The site on this target, a DUF7344 domain-containing protein from Halobacteriales, poses a mixed chemical problem. Leucine, valine and tyrosine side chains lie among acidic and basic residues, spread over helices, strands and loops. A binder has to cover the nonpolar surface while accommodating charges of both signs. The structures here were modeled rather than measured, so every effect on binding is a prediction.

The target sequence was: MGTDRNGADGIPDVLVDTSIDESVFRALSERPRRYALYVLLDRESIETSELADILTGWLYAAGHGMAGLEEHERVRRDLHHVHLPMLVDAGLVECDEAYTVVELSALRVRVLELLQWSRAYERETSRDVRSTTDYRSGEV

The starting binder, a nanobody, was: QVQLQESGGGLVQAGGSLRLSCAASGNTRILGYLGWYRQAPGKEREFVAAINSRGSTSYADSVKGRFTISRDNAKNTVYLQMNSLKPEDTAVYYCASITGSYWGQGTQVTVSS

This is the structural model for those sequences.
Amino acid sequence: MGTDRNGADGIPDVLVDTSIDESVFRALSERPRRYALYVLLDRESIETSELADILTGWLYAAGHGMAGLEEHERVRRDLHHVHLPMLVDAGLVECDEAYTVVELSALRVRVLELLQWSRAYERETSRDVRSTTDYRSGEV
Amino acid sequence: QVQLQESGGGLVQAGGSLRLSCAASGNTRILGYLGWYRQAPGKEREFVAAINSRGSTSYADSVKGRFTISRDNAKNTVYLQMNSLKPEDTAVYYCASITGSYWGQGTQVTVSS
């Protein structure tokens, strides 16, 4: 059994940030889940079908600039079967029973800061997948 | 698209108070988490406080207990009440979406000792 961050082996509790746990880091390990959270930070609530449309555009824009029906179906399927359940399990989103609507949970400050840093990092390393909004409105 | 406009900055003595406002216009249906950030000369922009559309709040440790973020959804306005101001609170304060997709132009807060 691995060592936990709860400090029994000499790591003080002050070094363990109880605002962020392992499930949050697991949820953030894949691009579709991070992108879903970025959309939800602005929208707070969104239909799953619309979320899938947005994610498909973001995930495929940097490579070939186009996504067809097969790519959209793959994103929708993965969102429903893998990504939304993991986000729910991490306490980051809430969904209805049918996974028709996704709603962002109230986020602790450390999670908000982590997401903000993650978004800034991905924006800086991205090849114009999405324009910044520093001086222009409506560019998402 | 959304426009954010800050107001309420100014010069204040240490121990004093200011209230900042952030008025949002445009497609305000996409305004979920909004926050206040600040940037002092020579420092990186830092998080101050955030509020979601349901009124849930989060604060940086450096301002907790002194600053209060609030929101009036009917007016599409977010407020930052800043009490017990210190010289180290001197900065340009920005209203923004947490993703960084929308930013205001900033308002200067200067706290004199």
């Amino acid at each position: 059994m691995g060592t936990d961050r709860n400090g029994a082996d000499g790591i003080p509790d002050v070094l363990v940030d109880t605002s962020i746990d392992e499930s949050v880091f697991r949820a953030l390990s894949e691009r579709p889940r991070r992108y879903a959270l970025y959309v939800l930070l602005d929208r707070e609530s969104i239909e799953t079908s619309e979320l899938a449309d947005i994610l498909t555009g973001w995930l495929y824009a940097a490579g070939h600039g186009m996504a067809g029906l097969e790519e959209h179906e793959r994103v929708r399927r993965d969102l429903h079967h893998v990504h939304l359940p993991m986000l729910v399990d991490a306490g980051l989103v809430e969904c209805d029973e049918a996974y028709t609507v996704v709603e962002l949970s109230a986020l602790r400050v450390r999670v908000l800061e982590l997401l903000q840093w993650s978004r800034a990092y991905e924006r800086e390393t991205s090849r114009d997948v999405r324009s910044t909004t520093d001086y222009r409105s409506g560019e998402v | 698209q959304v426009q954010l406009q800050e107001s309420g900055g100014g010069l204040v003595q240490a121990g004093g108070s200011l209230r900042l406002s952030c008025a949002a216009s445009g497609n305000t249906r996409i305004l979920g988490y909004l926050g206040w950030y600040r940037q002092a000369p020579g420092k990186e922009r830092e998080f101050v406080a955030a509020i979601n559309s349901r009124g849930s709040t989060s604060y940086a440790d450096s301002v907790k207990g002194r600053f209060t973020i609030s929101r009036d959804n009917a007016k599409n306005t977010v407020y930052l009440q800043m009490n017990s101001l210190k010289p180290e609170d001197t900065a340009v304060y920005y209203c923004a979406s947490i993703t960084g997709s929308y930013w205001g132009q900033g308002t200067q807060v200067t706290v004199s000792s």

Numbering runs sequentially along each chain and follows no antibody scheme. In the starting model, the binder's CDR1 lay against target residues L41 to R43, CDR2 met E44 and the stretch from E103 to V109, and CDR3 reached Y38, L41, D42 and R123. Framework residues Y37 and F47 rested on the target helix carrying V109, E113 and Q116. Each variant was built on and compared with the best design so far, which I call the template.

The first variant combined I to H at position 30 in CDR1 with N to Y at position 52 in CDR2. I30 had rested against the target's R43, and N52 against its E44. Introducing the pair greatly decreased predicted affinity. No reliable binding geometry emerged, so there were no new contacts to inspect. The larger tyrosine may have crowded the space beside E44, but either replacement could have been responsible.

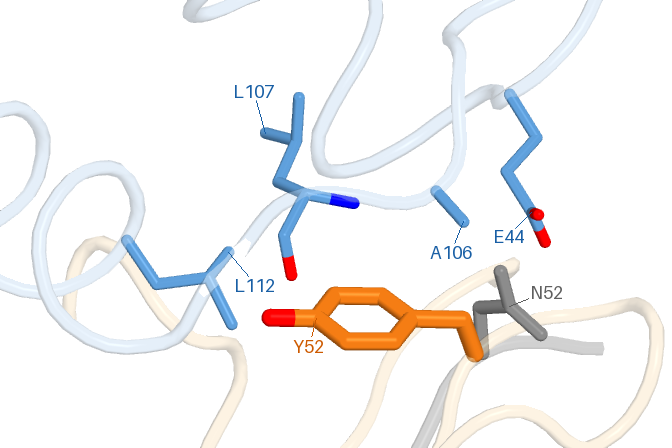
N to Y at position 52, overlaid on the template's pose near target E44, A106, L107 and L112, with the old side chain in gray, the new one in orange and target residues in blue. Each close-up shows one of several predicted models, with close polar atoms joined by dashes; the text goes by what most predictions agree on, which may be fewer bonds.

Next came T to I at position 99 and Y to R at position 102, both in CDR3. T99 had contacted the target's Y38 and L41 and hydrogen bonded to D42 and, through its backbone, to R123. Y102 had only grazed D42. Predicted binding with these replacements worsened sharply, and the complex could not be modeled with confidence. Isoleucine lacks threonine's hydroxyl, which offered one possible reason, though the arginine was not tested separately.

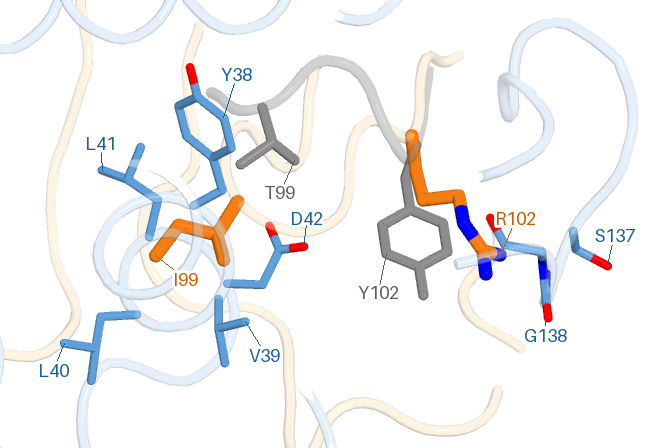
T to I at position 99 and Y to R at position 102, overlaid on the template's pose near target Y38, L41 and D42.

Another variant carried only I to K at position 30, where the isoleucine had leaned on the target's R43. What this did to the binder was to lower its computed affinity substantially. Its placement on the target became uncertain. Lysine may have traded a nonpolar contact for repulsion from the arginine.

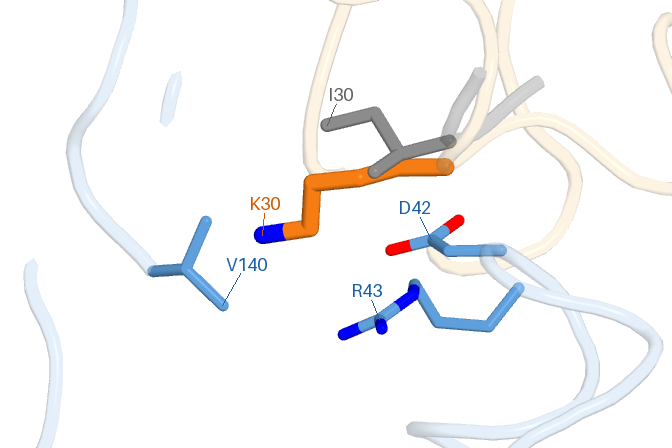
I to K at position 30, overlaid on the template's pose near target D42, R43 and V140.

The same contact with R43 was at stake in I to T at position 30. With threonine, modeled binding weakened greatly, again without a dependable pose. Threonine is neutral and branched like isoleucine, so charge repulsion could not be the whole explanation at this position. Both single replacements may have given up isoleucine's packing without supplying anything in return.

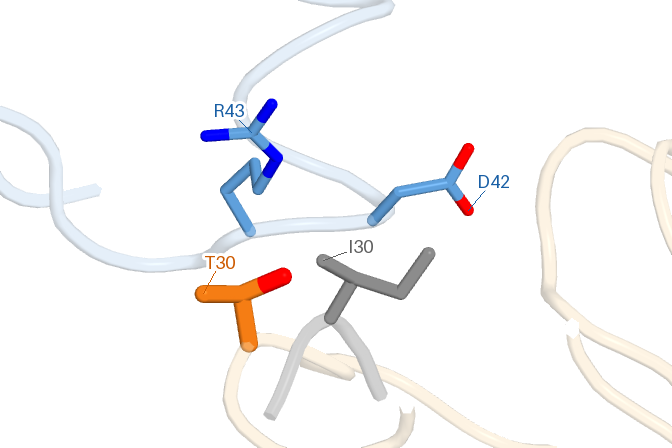
I to T at position 30, with target D42 and R43.

In CDR2, R to Q at position 54 replaced an arginine that had formed salt bridges with the target's E44 and E103 and a hydrogen bond to the backbone of L104. Introducing glutamine markedly decreased predicted affinity, and no convincing complex was found. Glutamine can still donate hydrogen bonds, but it is shorter and uncharged, which suggested that this acidic patch called for arginine's reach or charge.

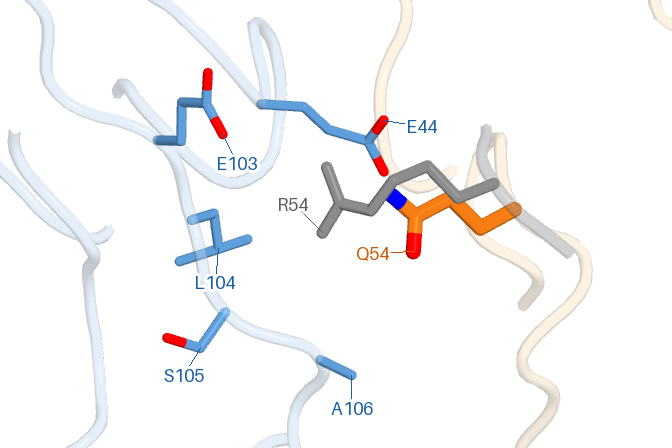
R to Q at position 54, with target E44 and E103 to A106.

The following variant paired Y to S at position 33 in CDR1 with Y to F at position 102. Y33 had sat among the target's L41, L104, L107 and L112, hydrogen bonding to the backbone of L107 and pairing its own backbone with that of L41. Y102 had been marginal, just brushing D42. Computed binding with the pair worsened severely and left the pose unresolved. Serine would leave much of the leucine cluster uncovered, making it the likelier cause, although this variant could not separate the two.

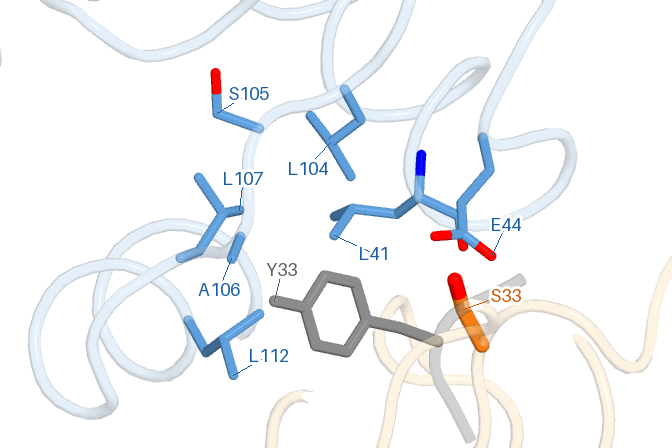
Y to S at position 33, overlaid on the template's pose near target L41, L104, L107 and L112.

R to E at position 54 reversed the charge of the residue that had bridged the target's E44 and E103. The effect on the binder was a steep fall in predicted affinity, with no trustworthy docking arrangement. A carboxylate would probably be repelled by both glutamates. Since neutral glutamine had also fared badly, losing the arginine's interactions may have been enough by itself.

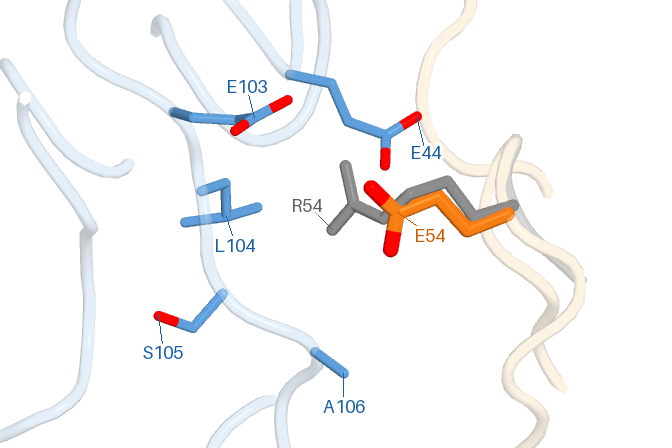
R to E at position 54, overlaid on the template's pose near target E44 and E103 to A106.

In CDR3, S to P at position 97 replaced a serine that had made only glancing contact with the target's D42. With proline, predicted binding weakened plainly, though less than in the preceding variants, and the pose was uncertain. So slight a contact did not explain the loss. Proline removes a backbone NH and restricts the chain, and it may have disturbed the loop that presents I98 and T99.

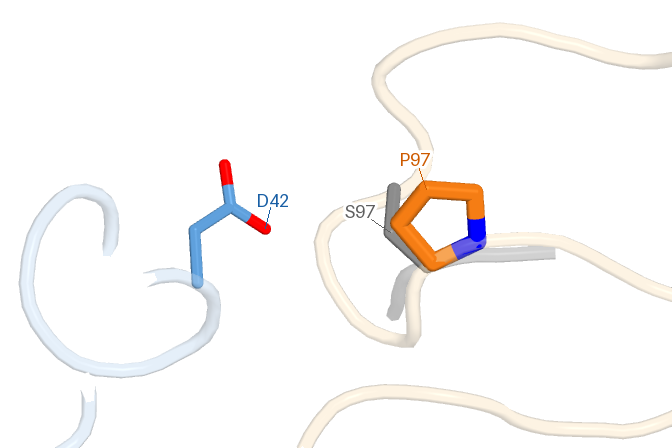
S to P at position 97, overlaid on the template's pose near target D42.

I to N at position 30 was then combined with S to A at position 53 in CDR2. I30 had packed against the target's R43, while S53 had hydrogen bonded to E44 through both side chain and backbone. Introducing these replacements greatly increased predicted affinity, and the variant became the template.

N30 now lay against E44, made a backbone-to-backbone hydrogen bond with it, and also bonded to the backbone of E44 and S45. A53 simply packed against E44. Elsewhere, the binder's R54 exchanged E44 for E94 as a salt-bridge partner, S101 gained a hydrogen bond to D42, and Y33 lost its packing with L107. Asparagine's amide may have suited the exposed target backbone in a way that lysine and threonine had not, but neither replacement was tested alone.

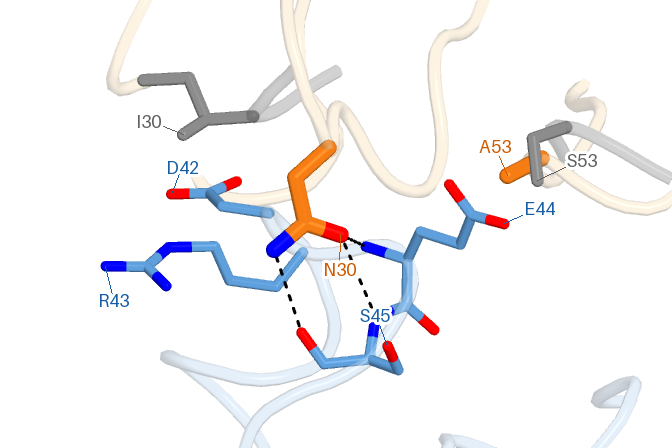
I to N at position 30 and S to A at position 53, with target D42, R43, E44 and S45.

On this template, Y to I at position 59 changed a CDR2 residue at the fringe of the target's V109. Predicted binding with isoleucine held at about the same level, and the replacement was not kept. I59 was just as peripheral as the tyrosine, which probably explained the tolerance. The binder's D61 paired with R110 and its I98 touched Q116, without a clear net benefit.

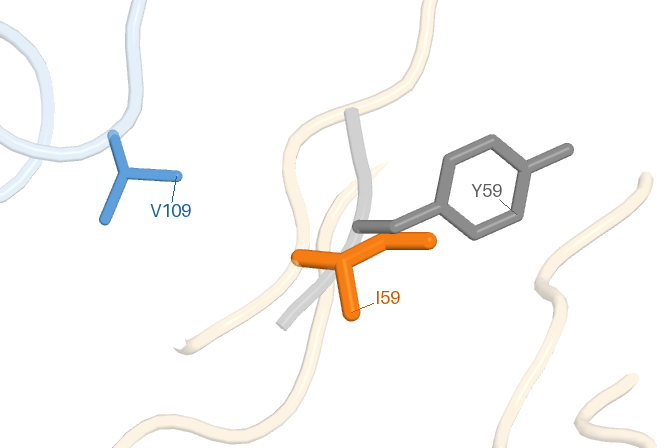
Y to I at position 59, with target V109.

Next door, S to D at position 58 replaced a serine that had hydrogen bonded to the backbone of the target's L107 and lain against V109. For the binder, this meant a much lower computed affinity and no well-defined pose. If the serine hydroxyl had been donating to a backbone carbonyl, aspartate could not have taken over, and its charge would have been costly to bury beside a valine.

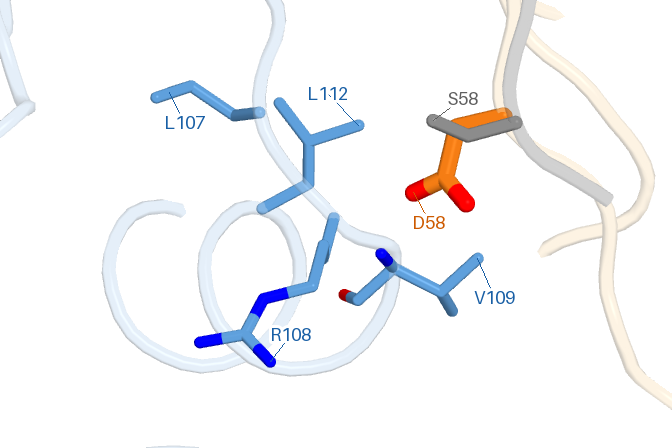
S to D at position 58, overlaid on the template's pose near target L107, R108, V109 and L112.

Back in CDR3, I to D at position 98 came with S to G at position 101. I98 had contacted the target's L41, and S101 had hydrogen bonded to D42. With both replacements, modeled binding weakened drastically, and the binder could not be placed reliably. Aspartate would put a charge against a leucine, while glycine would remove a hydroxyl and loosen the loop. Either or both could have mattered.

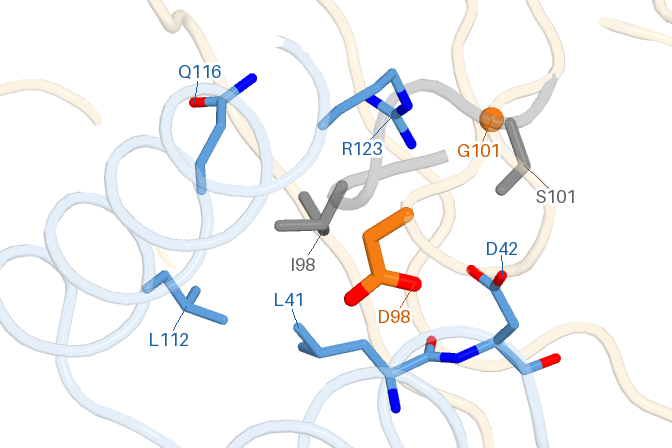
I to D at position 98 and S to G at position 101, overlaid on the template's pose near target L41, D42, L112, Q116 and R123.

T to R at position 99 altered a residue that, in this template, had nestled against the target's Y38, L41 and D42 and hydrogen bonded to D42 and R123. Introducing arginine strongly decreased predicted affinity and gave no credible complex. Although D42 offered an opposite charge, the long side chain may not have fitted, and R123 was also close. Together with the earlier variant containing isoleucine, this suggested a preference for a compact, somewhat polar residue.

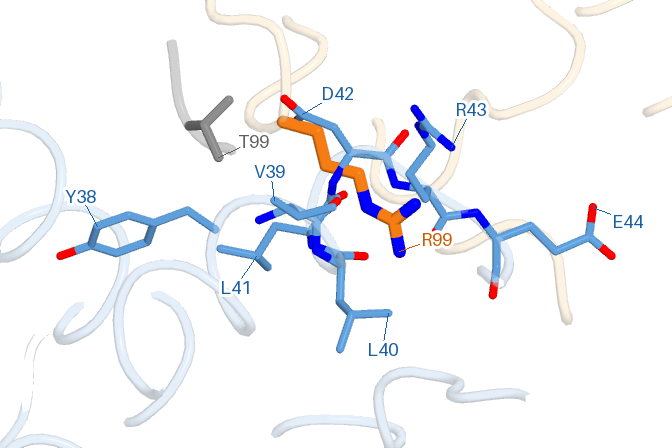
T to R at position 99, overlaid on the template's pose near target residues Y38 to E44.

S to D at position 101 was made alone, replacing the serine that had hydrogen bonded to the target's D42. Predicted binding with aspartate improved plainly, and this variant became the template. D101 formed salt bridges with the target's R119 and R123, which apparently outweighed having the like charge of D42 nearby.

Other contacts shifted as well. The binder's Y33 gained packing with L41, N52 settled against E44, and the backbone of A53 hydrogen bonded to E44. N30 lost its contacts with E44, a reason not to lean too heavily on them in explaining the earlier gain.

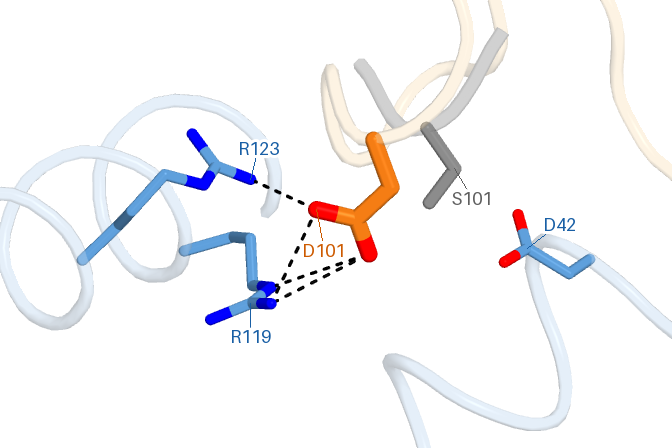
S to D at position 101, with target D42, R119 and R123.

Y to H at position 33 replaced the tyrosine that had packed among the target's L41, L104 and L112 and made hydrogen bonds to the backbone of L41 and L107. What histidine did was lower the binder's predicted affinity by a wide margin, leaving its position on the target in doubt. The smaller, more polar ring probably could neither fill the leucine cluster nor reach the L107 backbone. That reading also fitted the earlier variant with serine here.

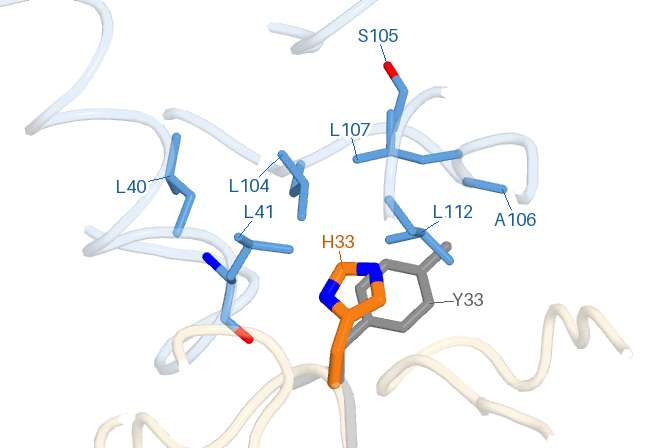
Y to H at position 33, overlaid on the template's pose near target L41, L104, L107 and L112.

The best design overall carried I to N at position 30, S to A at position 53 and S to D at position 101. Its predicted binding was far better than that of the starting nanobody, and its interface was modeled with confidence.

Its sequence was: QVQLQESGGGLVQAGGSLRLSCAASGNTRNLGYLGWYRQAPGKEREFVAAINARGSTSYADSVKGRFTISRDNAKNTVYLQMNSLKPEDTAVYYCASITGDYWGQGTQVTVSS

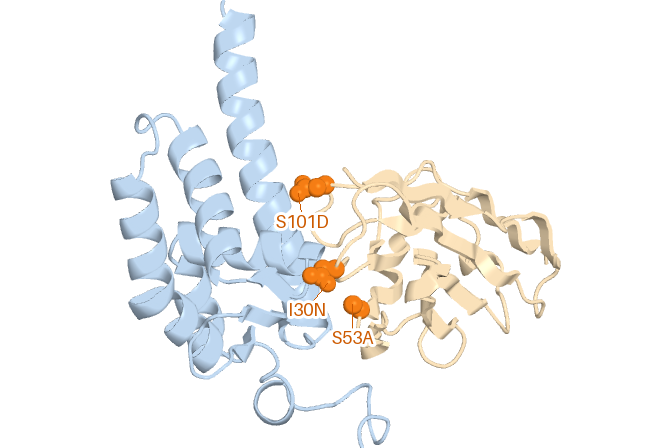
The whole final complex, with the target in pale blue, the binder in pale orange and the side chains that differ from the start as orange spheres.

For this target, the predictions favored a nonpolar center with matched charges around it. The binder's Y33 supplied a large ring for the target's L41, L104 and L112 and a hydrogen bond to the L107 backbone, with I98 adding nonpolar cover. R54 gave the acidic E44 and E103 a long, positive partner in the final model, while D101 gave R119 and R123 a negative one. Small hydroxyl-bearing residues suited position 58, beside L107 and V109, and position 99, beside Y38 and L41. N30 and A53 were favored as a pair, although N30 had no clear contact in the final model. Backbone pairing of G32 and Y33 with the target's D42 and L41, and framework packing of Y37 and F47 on Q116 and V109, were present at both start and finish.

The predictions argued against smaller, more polar residues at position 33, loss of the arginine at 54, aspartate at 58, arginine at 99, proline at 97, and lysine or threonine at 30. Tyrosine at 52 and aspartate at 98 were suspect, but each had been tried only alongside another replacement.